# Variants of a minibinder against Pseudomonas acyl carrier protein

The target is acyl carrier protein from Pseudomonas.

Target sequence: MDITSDPETLIYSIVADKKHLPHSQMTRDKRFRDDLAVNSMDALEILIMVEDQFSIEIPDEVSIDFATVGQLIEHVEVSRYRPIK

Starting binder sequence: SPNVARYRAAAGRSVEGFSDEQVELVIKLGRELLRARGLRFDPNDPADVERFARKAVIILGPDELARYLEAMAQ

All structures and effects on binding here are computed by a prediction model, and none is measured.

## Variant 1

The edit is R to H at position 51, in binder helix 3. The starting binder has no reliably modelled pose, so the arginine's contacts are unknown.

Predicted binding is much stronger, and this variant becomes the parent sequence. H51 hydrogen-bonds to target E51 and rests against target E57. Its compact polar ring may fit beside these carboxylates better than a long, flexible arginine.

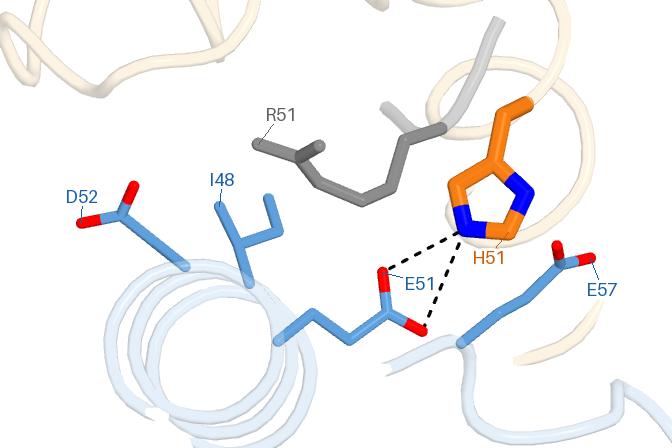
R (gray) to H (orange) at position 51, with target I48, E51, D52 and E57 in blue. Here and below, any dashes link polar atoms that lie close in one sampled model; only those that persist from model to model count as bonds in the text.

## Variant 2

Helix 3 takes three edits: I to Q at position 58, I to T at position 59 and L to I at position 60. On the target, the first old residue touches D60, the second L44 and S63, and the third S40 and M41.

Predicted binding is improved, and all three edits enter the parent sequence. Positions 58 and 60 keep their partners, while T59 meets target A43 and L44. Elsewhere, binder L29 gains target M41, binder L34 gains target I48, and binder L33 trades target L44 and I48 for E45. A backbone hydrogen bond between binder R40 and target D52 disappears. The repacking may contribute, but this comparison singles out no edit.

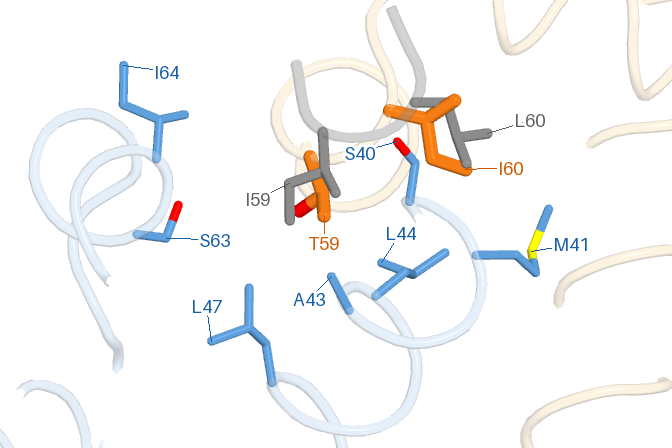
I to T at position 59 and L to I at position 60, near target S40, M41, A43 and L44.

## Variant 3

The edit is I to K at position 60, where isoleucine lies against target S40 and M41.

Predicted binding is much weaker, so the parent sequence stays. The binder can no longer be placed reliably. A charged lysine probably suits the nonpolar methionine less well than isoleucine or leucine does.

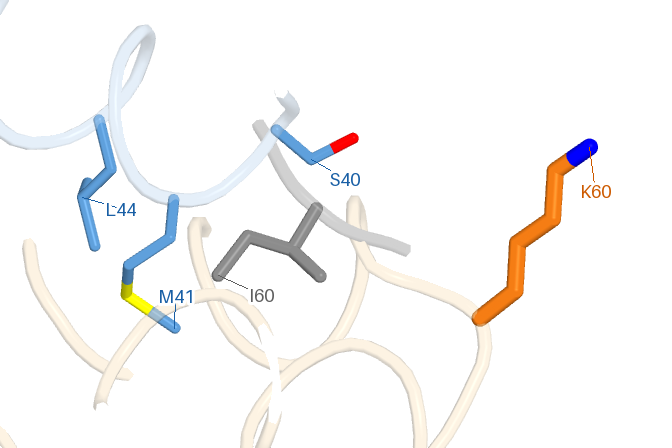
I to K at position 60, overlaid on the parent's pose, with target S40, M41 and L44.

## Variant 4

The edits are R to F at position 37 (helix 2), T to M at position 59 and Y to L at position 68 (helix 4). In the parent sequence, R37 touches target M49, T59 target A43 and L44, and Y68 target M41.

The combination is expected to reduce affinity sharply and is dropped. No dependable pose emerges, and the effects of the lost charge, the longer side chain at 59 and the missing ring at 68 cannot be separated.

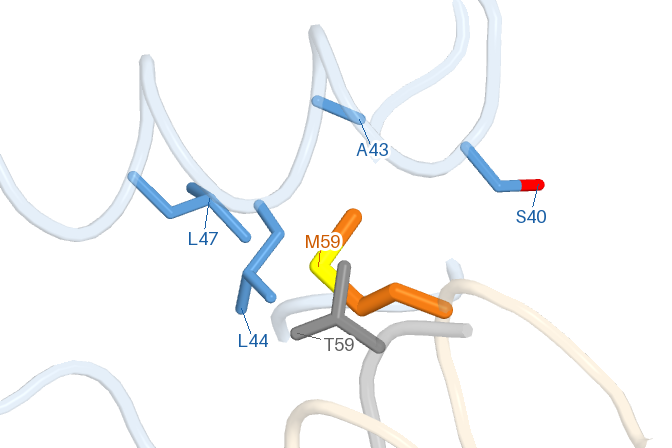
T to M at position 59, with target S40, A43, L44 and L47.

## Variant 5

R to Y at position 54 replaces a helix 3 arginine that forms salt bridges with target E57 and D60.

Predicted binding is greatly reduced, and R54 stays. The pose becomes uncertain, plausibly because a neutral tyrosine cannot balance the two acidic side chains.

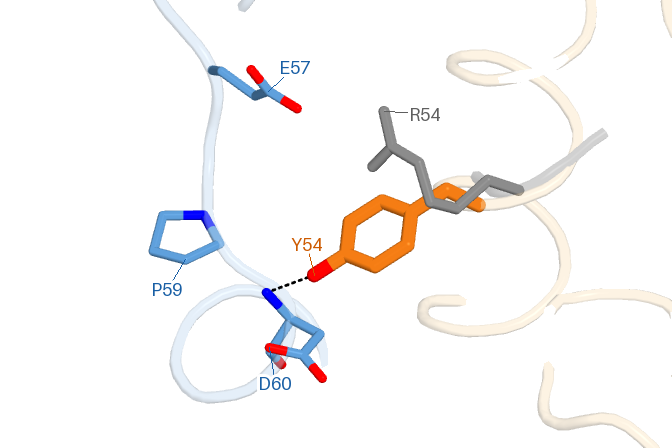
R to Y at position 54, beside target E57, P59 and D60.

## Variant 6

The edit is L to R at position 33, in helix 2, where leucine leans on target E45.

The result is far weaker predicted binding, and the parent sequence is kept. Although arginine could pair with glutamate, there is no trustworthy pose to inspect. The site may accommodate a long, charged side chain poorly in this sequence.

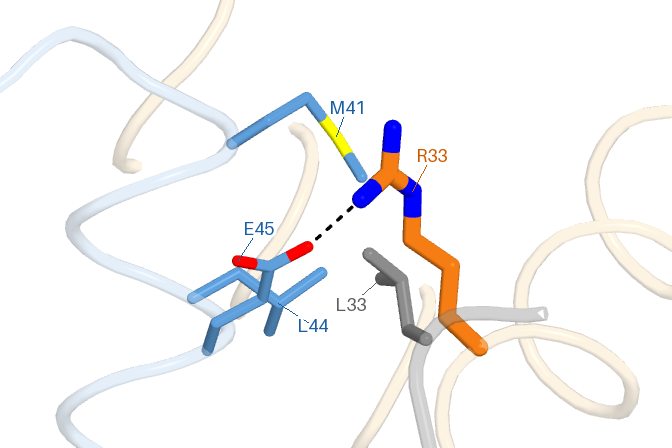
L to R at position 33, with target M41, L44 and E45.

## Variant 7

R to L at position 54 puts an aliphatic residue in place of the arginine that pairs with target E57 and D60.

Predicted binding is much weaker, and the edit is discarded. The model settles on no clear placement. Leucine and tyrosine differ in shape but are both neutral, which suggests that the positive charge matters here.

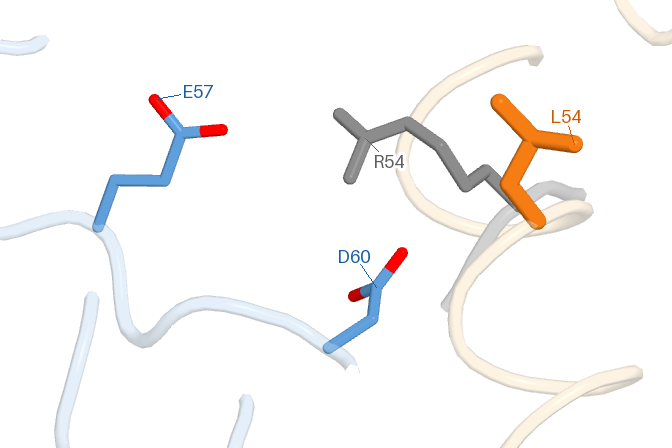
R to L at position 54, beside target E57 and D60.

## Variant 8

The edits are H to R at position 51, Q to V at position 58 and I to L at position 60. Beforehand, H51 hydrogen-bonds to target E51, Q58 touches target D60, and I60 touches target S40 and M41.

Predicted binding is reduced, so the parent sequence stands. R51 forms a salt bridge with target E51, V58 still meets target D60, and L60 adds target L44 to the existing partners. These contacts look favorable and do not explain the decline.

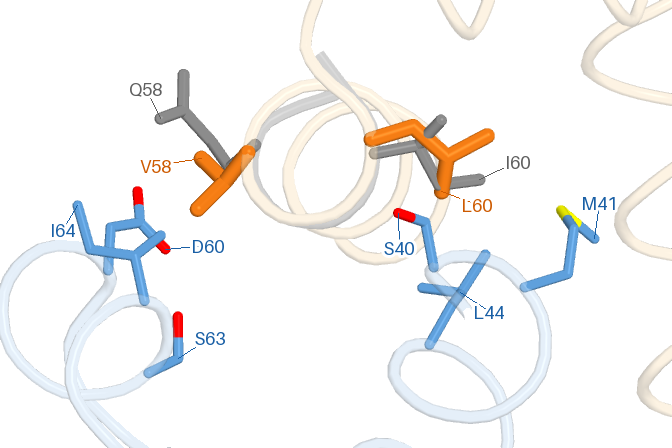
I to L at position 60 and Q to V at position 58, with target S40, M41, L44 and D60.

## Variant 9

L to Y at position 39 alters a binder loop residue that sits against target D52.

This edit is expected to reduce affinity greatly and is not kept. The modelled pose is unreliable; the larger, rigid ring may not fit where the loop meets the target helix.

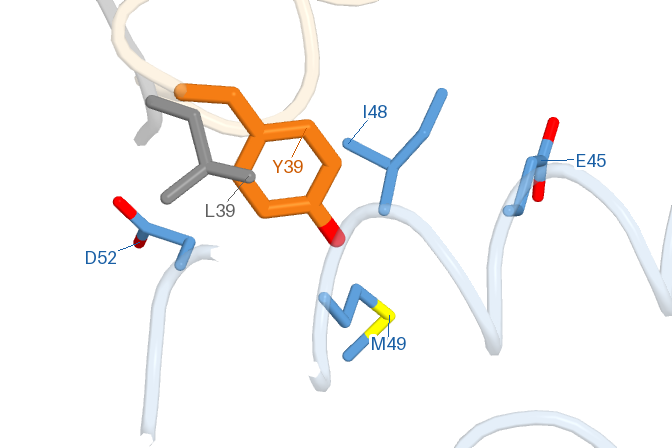
L to Y at position 39, near target E45, I48, M49 and D52.

## Variant 10

This variant combines L to R at position 39, R to Y at position 54 and T to F at position 59. The old L39 touches target D52, R54 bridges target E57 and D60, and T59 touches target A43 and L44.

Predicted binding falls steeply, and none of the edits carries forward. No convincing pose is found. Y54 alone gives a large loss in variant 5, so little can be inferred about the other two edits.

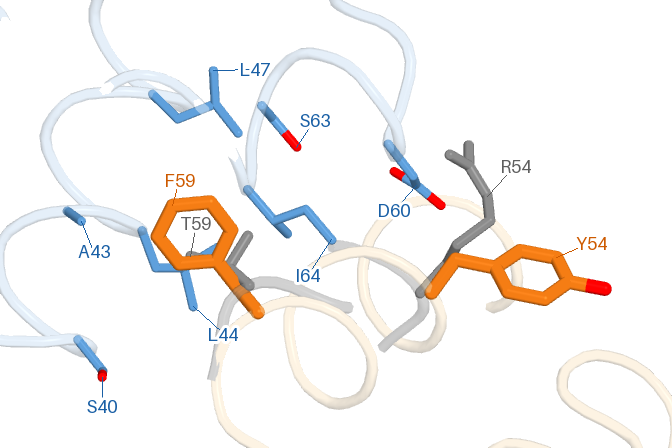
T to F at position 59 and R to Y at position 54, with target A43, L44, L47 and D60.

## Variant 11

The edits are K to I at position 55 and I to V at position 60, both in helix 3. K55 forms salt bridges with target E51 and D60 and a hydrogen bond to the backbone of target I58. Binder I60 contacts target S40 and M41.

With much weaker predicted binding, the variant is set aside. Its placement is uncertain. Isoleucine cannot make the lysine's polar contacts, a likely cost, though the smaller valine may also contribute.

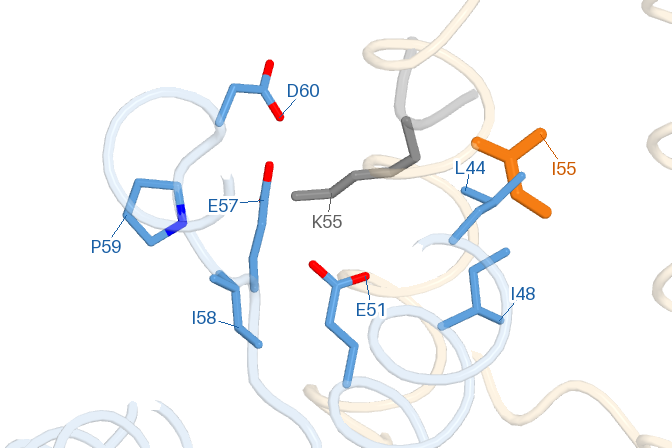
K to I at position 55, overlaid on the parent's pose, with target E51, I58 and D60.

## Variant 12

The edit is E to H at position 64, in helix 4, where glutamate hydrogen-bonds to target S40.

Predicted binding is strongly reduced, and E64 remains. The complex is not modelled reliably. Histidine may lack the reach or geometry to accept the same bond from the serine hydroxyl.

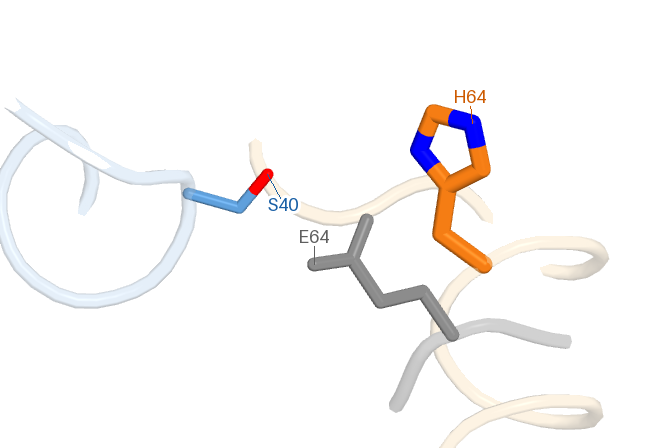
E to H at position 64, beside target S40.

## Variant 13

The edits are Q to I at position 58 and T to I at position 59, both returning to the starting residue. Q58 touches target D60, and T59 touches target A43 and L44.

The pair is expected to enhance affinity and joins the parent sequence. Binder I58 stays against target D60, while I59 adds target L47 and S63. Binder K55 gains a hydrogen bond to target S63 and loses its salt bridge with target E51. Fuller nonpolar packing at 59 is a plausible reason, although the two edits are not separated.

This sequence differs from variant 1 only at position 60, so the predictions favor isoleucine over leucine there in this background.

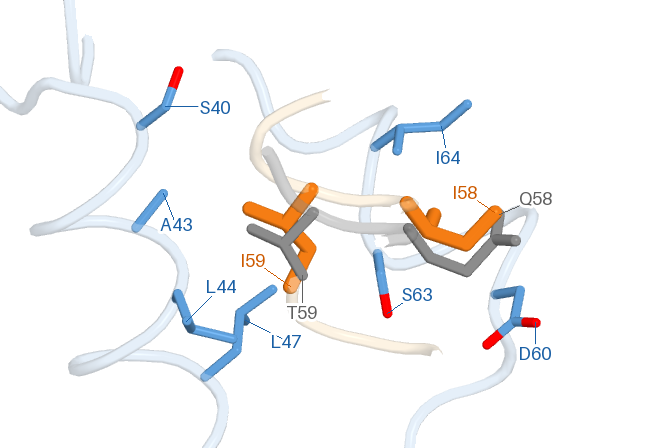
T to I at position 59 and Q to I at position 58, with target A43, L44, L47, D60 and S63.

## Variant 14

The edits are L to V at position 34, in helix 2, and L to V at position 39. Both leucines contact target I48, and L39 also reaches target M49 and D52.

Predicted binding is far weaker, so both leucines stay. No reliable pose remains. The shorter valines may leave target I48 poorly covered, but either edit could be responsible.

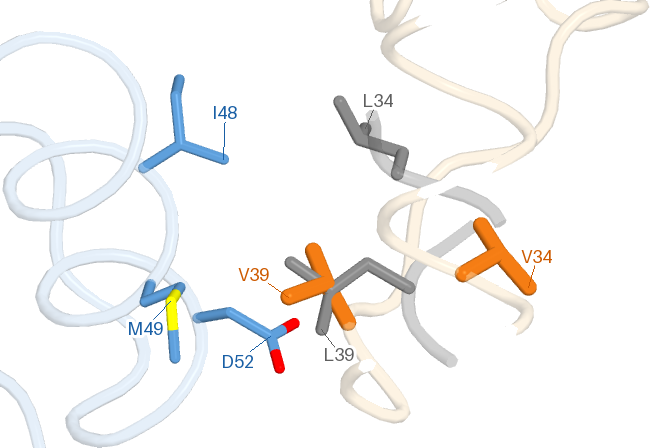
L to V at positions 34 and 39, with target I48, M49 and D52.

## Variant 15

L to R at position 33 is now made in the current parent sequence, where leucine touches target M41 and E45.

A large reduction in predicted binding follows, and L33 is retained. R33 keeps both contacts and forms a salt bridge with target E45, but it also lies near the positive target K18. Repulsion may offset the new pairing in this background.

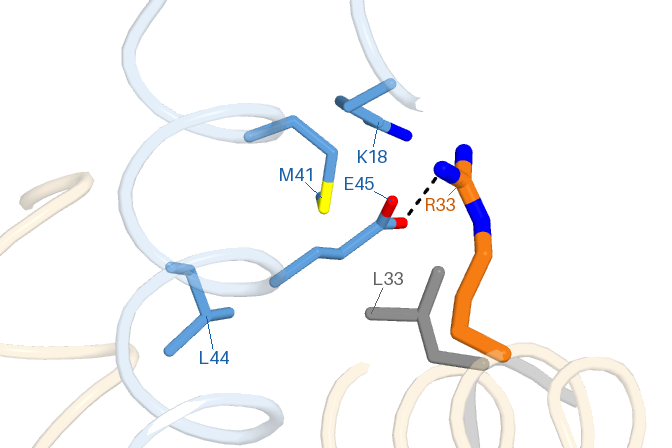
L to R at position 33, with target K18, M41, L44 and E45.

## Variant 16

The edits are I to V at position 27, L to R at position 33 and I to L at position 60. I27, in helix 2, has no consistent target contact; L33 touches target M41 and E45, and I60 target S40 and M41.

Predicted binding is essentially unchanged, and the parent sequence is kept. V27 gains no lasting contact, L60 keeps the same partners, and R33 repeats its contacts from variant 15, including the approach to target K18. One or both accompanying edits apparently compensate for the arginine, but the contacts do not show how.

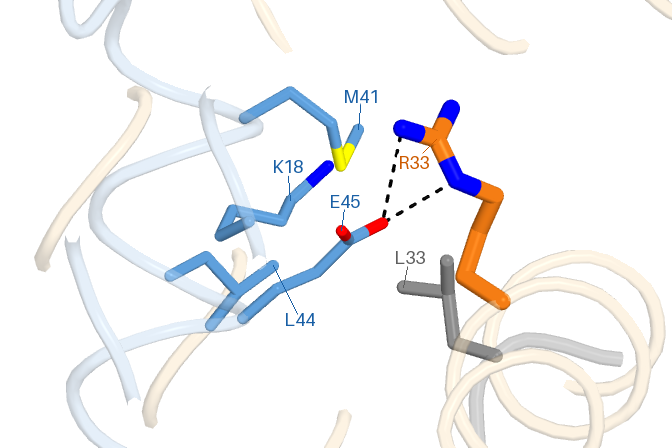
L to R at position 33 in this variant, near target K18, M41, L44 and E45.

## Final design

Variant 13 is the best overall, with much stronger predicted binding than the start. Its net edits are R to H at position 51 and L to I at position 60.

Final sequence: SPNVARYRAAAGRSVEGFSDEQVELVIKLGRELLRARGLRFDPNDPADVEHFARKAVIIIGPDELARYLEAMAQ

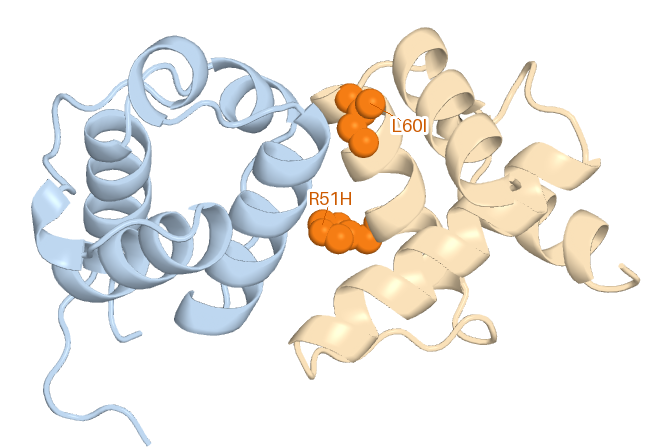
The final complex, with the target pale blue, the binder pale orange and side chains that differ from the start as orange spheres.

## What this target wants from a binder

The predictions favor positive and polar side chains on helix 3, facing the target's acidic residues: R54 for target E57 and D60, K55 for target D60, S63 and the I58 backbone, and H51 for target E51. On helix 4, they favor E64 as a hydrogen-bond partner for target S40.

Along the target helix from S40 to D52, they favor mostly nonpolar packing. Binder I59 covers target A43, L44 and L47, while binder L29, L33, I60 and Y68 surround target M41, and binder L34, L39 and F52 meet target I48. Binder R37 pairs with target E45 and binder I58 rests on target D60, though neither is edited alone.

The predictions disfavor a neutral residue at 54, lysine at 60, tyrosine at 39, histidine at 64 and arginine alone at 33. Replacing K55 or shortening L34 and L39 also looks costly, on the evidence of combined edits only. An added salt bridge does not by itself ensure stronger predicted binding.